# Side-chain replacements in a minibinder against yeast SHG1

The target is SHG1, a component of the COMPASS complex of Saccharomyces cerevisiae. Its site is a broad, mostly helical surface where hydrophobic side chains lie among charged ones.

Target sequence: MAYNQEDSKRLSDKYKKEGHFDKLKREILSNPWNNTEENSESFEQALRKRVASTVKEMVNEDEELIFKNRGLTSALIESQLVKDNYLKLGSKMEGDNGDGEKKFDLDVYVRSKLQDPKLLEMIKGQLQETLNSYEEEANGST

The binder has 65 residues and meets this surface with two helices.

Starting sequence: DDDDDDDDDDVEYLVERAGENVVFYAMLKLFMYLIDESDPKIKKALKALIKGLAEESGLSKIFNL

Computed backbone of the complex, before any changes:
């Protein structure tokens, strides 16, 4: 009935093996970041600019970061950025003076995708396909 | 030779990793928000998927269901 931890791992692994994770990631990255119109950049472009700005700022403020193991430094950066749900991404970019444009607010972007019926239908179809495959493996194996 | 601060490769590595982590986080958030809008079978699958993915990335505390 309920999925246990082993089922959670198997289900997530199957979702990824079926290519659904990468397909959804590509869809999220390619969509326009905001509705400022005409020259709206993709989420990937907006994200890349803001992540690069924030990481470079962190390294400039604490130069010791680049002398550590890269994996350790990456974990430290992730820990800092996740603390406020990425609200500080690119907050100090020079172009941020355009207050008529939307701030980089990850939660706003995600919620806007919930209003896209094509995306919702894609996700539902992906999950149904993964569940069918998962259940067939559990039942068809002898 | 000059003590050149050739850290661009390390910084680009850090930027790439951070960008991937943000996207992963956004995808989990998307799944979280879909739970209440889904029928019981899909809701159950979403919870399991989030749990499995979050455990792989060390995000279980944020996405604990």
């Amino acid at each position: 009935m309920a999925y246990n931890q082993e089922d959670s791992k198997r289900l997530s692994d199957k979702y990824k093996k079926e290519g659904h994770f990468d397909k959804l990631k590509r869809e999220i990255l390619s969509n326009p970041w905001n509705n400022t119109e005409e020259n709206s950049e993709s989420f990937e472009q907006a994200l890349r600019k803001r992540v690069a700005s924030t990481v470079k700022e962190m390294v400039n403020e604490d130069e010791e970061l680049i002398f550590k193991n890269r994996g350790l430094t990456s974990a430290l950066i992730e820990s800092q950025l996740v603390k406020d749900n990425y609200l500080k991404l690119g907050s100090k970019m020079e172009g941020d003076n355009g207050d008529g444009e939307k701030k980089f607010d990850l939660d706003v972007y995600v919620r806007s995708k919930l209003q896209d019926p094509k995306l919702l239908e894609m996700i539902k179809g992906q999950l149904q396909e993964t569940l069918n495959s998962y259940e067939e493996e559990a039942n068809g194996s002898t | 030779d000059d003590d050149d601060d050739d850290d661009d490769d390390d910084v680009e590595y850090l930027v790439e990793r951070a960008g991937e982590n943000v996207v992963f986080y956004a995808m989990l958030k998307l799944f979280m928000y879909l739970i209440d809008e889904s029928d019981p079978k899909i809701k159950k699958a979403l919870k399991a998927l989030i749990k499995g993915l979050a455990e792989e990335s060390g995000l279980s505390k944020i996405f604990n269901l």

All structures and outcomes here are computational predictions, and none has been tested experimentally. Each variant is made from, and compared with, the working design, meaning the best design so far.

## Lys44Phe and Ala45Val

Lys44Phe with Ala45Val, in binder helix 2, ranks about level with the start. Phe44 reaches target Leu11 and Tyr134, but its ring cannot keep the lysine's hydrogen bond to the backbone of target Met1. Val45 touches target Leu131, as alanine does. The added packing may simply offset the lost bond.

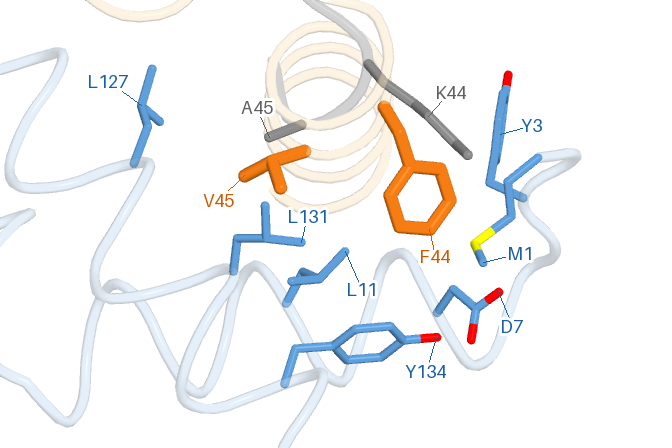
Lys44Phe and Ala45Val near target Met1, Leu11, Leu131 and Tyr134, with old side chains gray, new ones orange and target residues blue. Each close-up shows one of several predicted models, with close polar atoms joined by dashes; the text counts only contacts that most of the models share.

## Lys29Val and Leu30Trp

The helix 1 pair Lys29Val and Leu30Trp is predicted to bind worse. Val29 sits more firmly against target Val110, and Trp30 adds target Ile28 and Leu119 to the leucine's hydrophobic partners. Binder Val22 and Ala26 lose target Leu106, so the bulky indole may disturb neighboring packing.

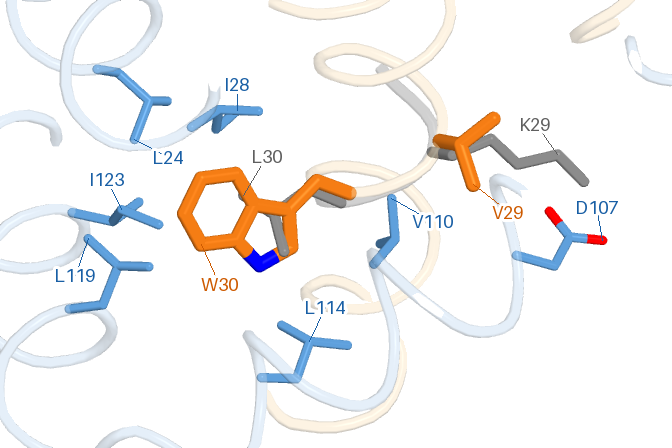
Lys29Val and Leu30Trp with target Ile28, Val110 and Leu119.

## Asn21Thr and Lys51Arg

Combining Asn21Thr and Lys51Arg leaves the ranking essentially unchanged. In helix 1, threonine preserves the asparagine's hydrogen bond to target Glu78. In helix 2, arginine adds hydrogen bonds to target Ser8 and the Tyr3 backbone, without evident benefit.

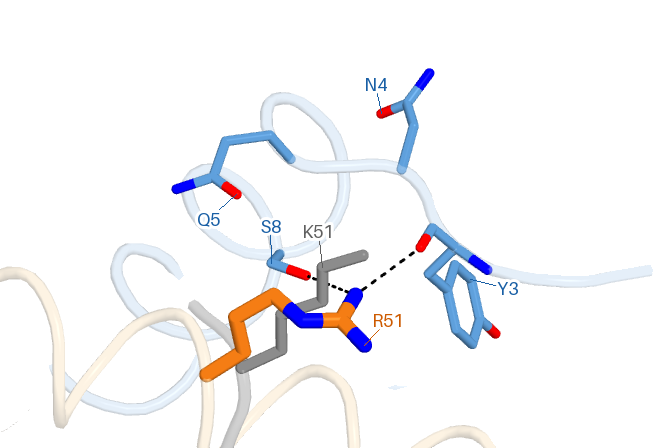
Lys51Arg beside target Tyr3 and Ser8.

## Val15Ile and Lys51Arg

Val15Ile together with Lys51Arg is predicted to bind better, and both enter the working design. Ile15 presents a larger branched side chain to target Ala52 and Val55, which valine already touches from helix 1. Arg51 again bonds to the backbone of target Tyr3. Its neutral showing alongside Asn21Thr points toward Ile15, although neither replacement is tested alone.

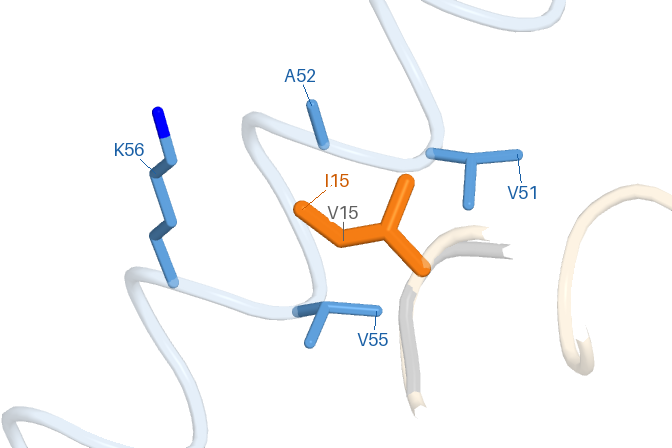
Val15Ile among target Val51, Ala52, Val55 and Lys56.

## Leu14Phe and Met27Ile

By the score, Leu14Phe with Met27Ile is comparable to the new working design. Both helix 1 positions keep their partners, with Phe14 extending to target Arg70 and Ile27 to target Ile28. Losses elsewhere, including the salt bridge from binder Glu12 to target Arg48, may cancel these additions.

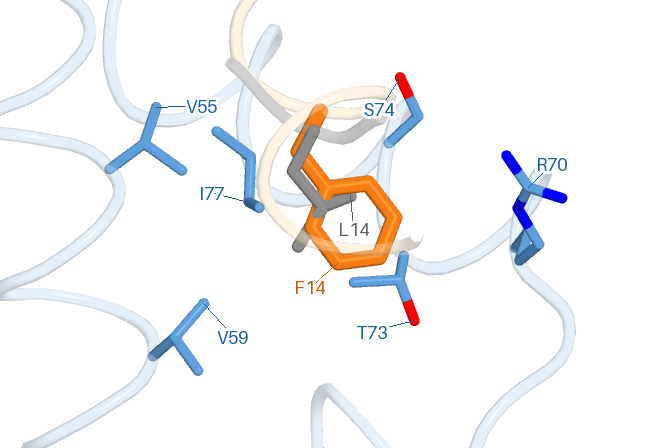
Leu14Phe with target Arg70, Thr73, Ser74 and Ile77.

## Asn21Gln, Val22Ala and Ile42Leu

The variant carrying Asn21Gln, Val22Ala and Ile42Leu ranks about the same. The longer Gln21 gains a hydrogen bond to target Tyr86, while the shorter Ala22 gives up target Leu89 and Leu106, a plausible trade. In helix 2, Leu42 keeps target Leu127 and adds Lys124.

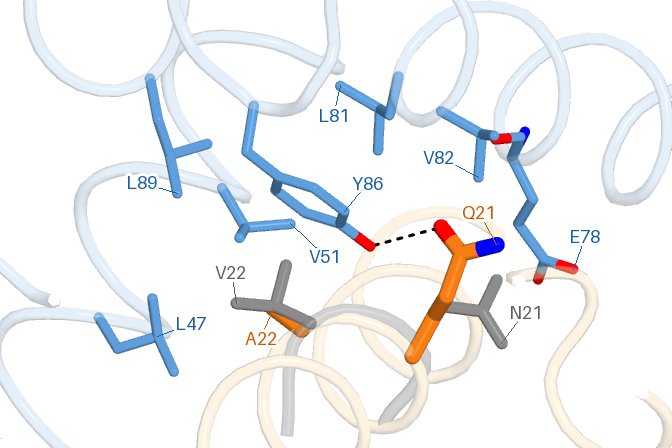
Val22Ala and Asn21Gln near target Leu47, Glu78, Tyr86 and Leu89.

## Asp7Val and Asn21Gln

Asp7Val plus Asn21Gln is computed to be neutral. Near the binder's acidic N-terminus, Val7 rests on target Ile66, which aspartate only grazes. Gln21 again bonds to target Tyr86, but binder Tyr25 loses its hydrogen bond to target Asn85, perhaps balancing the gains.

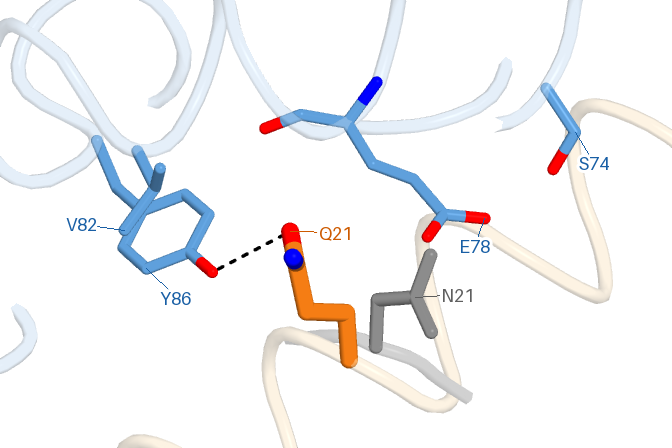
Asn21Gln beside target Glu78 and Tyr86.

## Phe31Leu and Leu34Val

Little changes in rank with Phe31Leu and Leu34Val. These smaller side chains, late in helix 1, release target Tyr15 and Ile123 at position 31 and target Leu114 at position 34. Both retain some hydrophobic contact, which may be enough here.

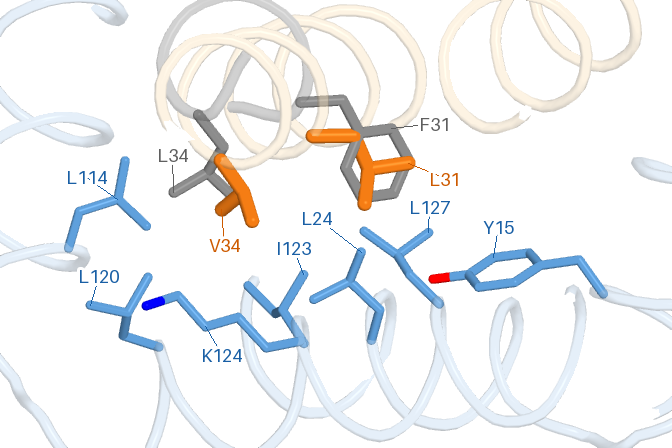
Phe31Leu and Leu34Val with target Tyr15, Leu24, Leu114 and Ile123.

## Phe24Trp, Ile42Trp and Glu56Trp

Introducing Phe24Trp, Ile42Trp and Glu56Trp is computed to be unfavorable. Trp24 keeps target Phe21, and Trp42 spreads from target Leu127 onto Lys124 and Gln128. Trp56, in helix 2, lies against target Lys16 but cannot form the glutamate's salt bridge. Either the lost charge pair or the combined bulk could be responsible.

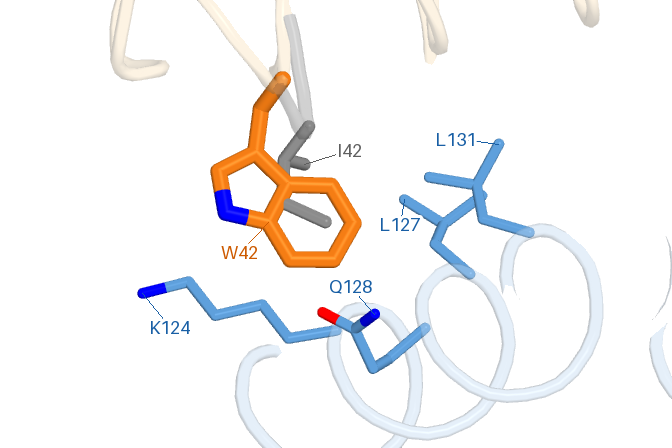
Ile42Trp near target Lys124, Leu127 and Gln128.

## Leu14Phe, Asn21Gln and Ala45Leu

With Leu14Phe, Asn21Gln and Ala45Leu, the variant ranks higher and becomes the working design. Phe14 adds target Arg70, and Gln21 bonds to target Tyr86. Where alanine touches only target Leu131, Leu45 also reaches target Leu11 and Leu127, spanning hydrophobic residues far apart in sequence. The first two replacements have appeared in neutral variants, so Leu45 is a likely but unproven contributor.

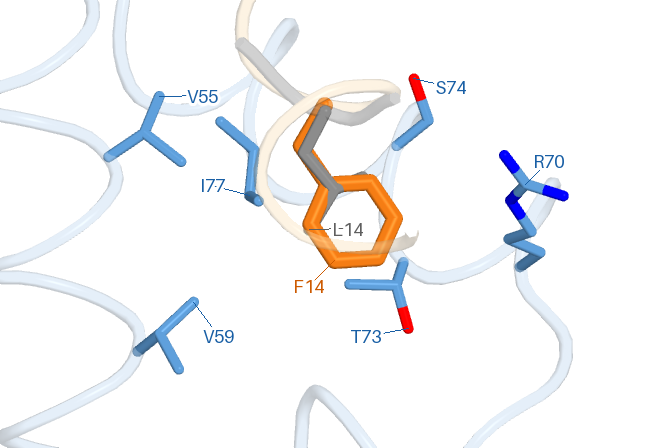
Leu14Phe among target Val55, Arg70, Thr73 and Ile77.

## Phe14Leu, Gln21Asn and Ala26Val

The reversions Phe14Leu and Gln21Asn, combined with Ala26Val, rank level with the working design, which is retained. Position 14 loses target Arg70 and position 21 its bond to target Tyr86, while Val26, in helix 1, meets target Ile28, Tyr109 and Val110. This fits a role for binder Leu45, unless Val26 compensates for the reversions.

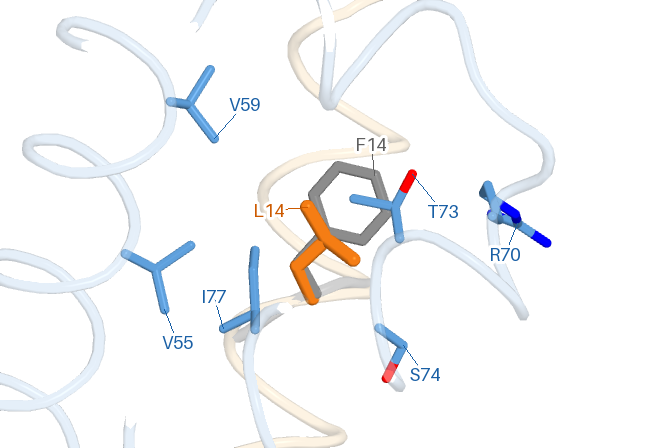
Phe14Leu with target Val55, Arg70, Ser74 and Ile77.

## Tyr33Arg and Glu37Ile

Predicted binding stays much the same with Tyr33Arg and Glu37Ile, late in helix 1. Tyrosine hydrogen-bonds to target Asp107 and Arg111. Arginine instead forms a salt bridge with the former while approaching the positive charge of the latter, so attraction and repulsion may cancel. Position 37 makes no lasting target contact in either form.

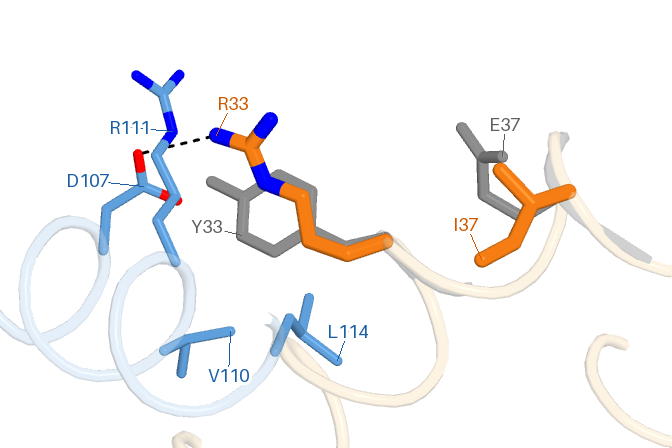
Tyr33Arg and Glu37Ile with target Asp107, Arg111 and Leu114.

## Gly19Met and Ala48Met

Gly19Met with Ala48Met is inferior by the score. Met19 puts a long side chain against target Leu47, Arg48 and Val51, and its helix 1 neighbor Ile15 loses target Val51. In helix 2, Met48 exchanges target Tyr3 and Ser8 for Asp7, Leu11 and Tyr134. Small residues may let one or both helices sit more closely.

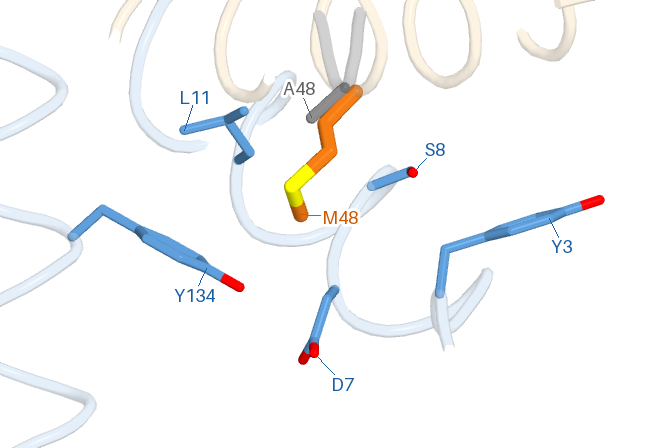
Ala48Met near target Tyr3, Asp7, Ser8, Leu11 and Tyr134.

## Ala48Arg and Gly52His

The helix 2 replacements Ala48Arg and Gly52His rank slightly lower. Arg48 leaves target Tyr3 but gains a salt bridge to target Asp7 and a hydrogen bond to Tyr134. His52 covers target Ser8, Lys9 and Ser12, where glycine makes little contact. These gains do not explain the decline, though Ala48 is again enlarged.

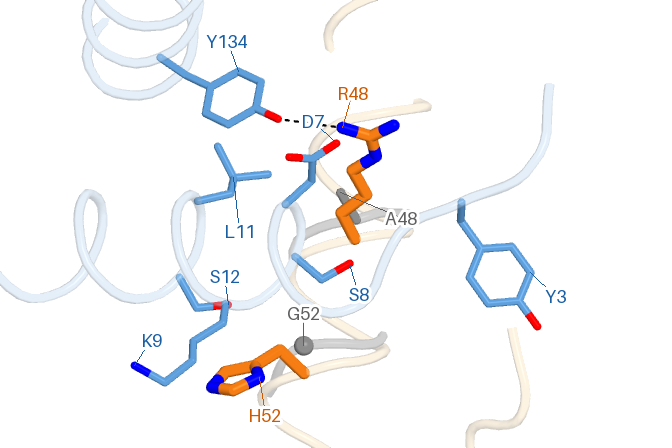
Ala48Arg and Gly52His beside target Asp7, Ser8, Ser12 and Tyr134.

## Tyr13Asp and Lys29Met

Tyr13Asp with Lys29Met, both in helix 1, is predicted to bind far worse. Asp13 trades aromatic packing on target Arg70 for a salt bridge, and binder Phe14 also loses that arginine. Met29 extends from target Val110 to Leu106 and Asp107. Adding charge to an already acidic binder segment may be costly, as may removing a lysine near target Asp107, but the effects cannot be separated.

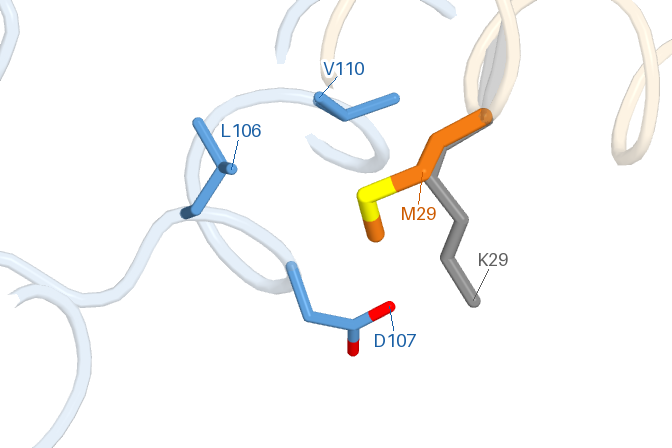
Lys29Met with target Leu106, Asp107 and Val110.

## Asp8Gly and Met27Ile

Asp8Gly and Met27Ile together are slightly superior by the score and are carried forward. Position 8, early in helix 1, has no stable target partner before or after. Ile27 meets target Phe21, Leu24, Lys25 and Ile28 just as methionine does, so the contacts leave the gain unexplained. Reduced charge crowding in the binder's aspartate run is one possibility.

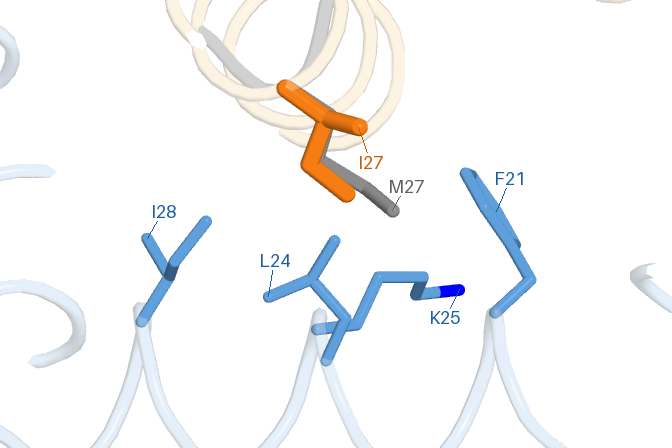
Met27Ile among target Phe21, Leu24, Lys25 and Ile28.

## Val22Ala, Tyr25Phe and Tyr33Arg

No clear change in rank follows Val22Ala, Tyr25Phe and Tyr33Arg, all in helix 1. Ala22 loses target Leu106, and Arg33 again faces the opposing charges of target Asp107 and Arg111. Phe25 keeps the ring's packing without the hydrogen bond to target Asn85, suggesting that the hydroxyl is dispensable.

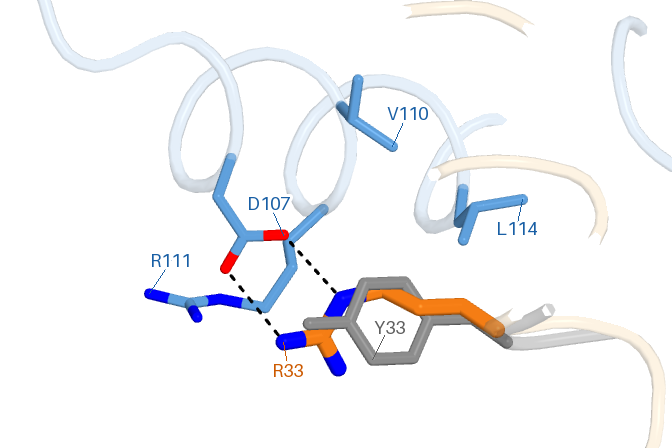
Tyr33Arg near target Asp107, Val110, Arg111 and Leu114.

## Ala26Met, Phe31Trp and Tyr33His

The helix 1 combination Ala26Met, Phe31Trp and Tyr33His is computed to be slightly unfavorable. Met26 reaches a hydrophobic cluster including target Ile28, Phe43 and Tyr109, while Trp31 finds no new partners. The smaller His33 loses the hydrogen bond to target Asp107 and contact with Val110, which may outweigh the added packing.

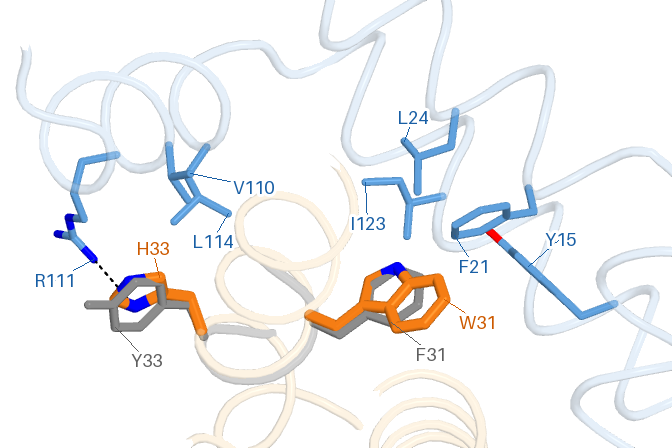
Tyr33His and Phe31Trp with target Tyr15, Leu24, Val110 and Arg111.

## The final design

The best design carries Asp8Gly, Leu14Phe, Val15Ile, Asn21Gln, Met27Ile, Ala45Leu and Lys51Arg. It ranks far higher than the start, and its interface is predicted with confidence.

Final sequence: DDDDDDDGDDVEYFIERAGEQVVFYAILKLFMYLIDESDPKIKKLLKALIRGLAEESGLSKIFNL

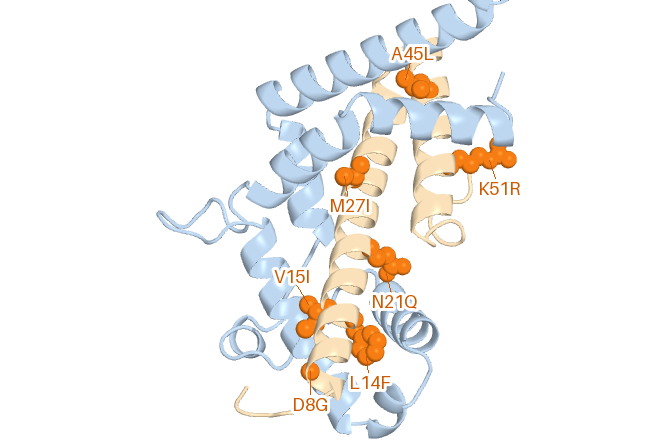
The final complex, with the target pale blue, the binder pale orange and side chains that differ from the start as orange spheres.

## What the predictions favor against SHG1

The predictions favor an extended hydrophobic face on both binder helices. In helix 1, Phe14 and Ile15 cover target Val55 and its surroundings, the ring at position 25 lies on target Tyr86 and Leu106, and aliphatic Ile27 and Leu30 meet target Leu24 and Leu114, respectively. In helix 2, leucine suits position 45, where it spans target Leu11, Leu127 and Leu131. Binder positions 22, 31 and 34 appear to tolerate smaller hydrophobic residues.

The favored polar contacts pair binder Asp10, Glu12, Lys41 and Glu56 with target Arg70, Arg48, Glu135 and Lys16, respectively. Binder position 33 accepts tyrosine or arginine, both able to engage target Asp107.

The lower-ranking variants all combine replacements, so the cautions are tentative. They argue for keeping binder Tyr13, Lys29 and Glu56, leaving positions 19, 48 and 52 small, and avoiding tryptophan at the positions tried. Modest changes in hydrophobic size or shape accompany every predicted gain, whereas an extra hydrogen bond or salt bridge does not reliably improve the ranking.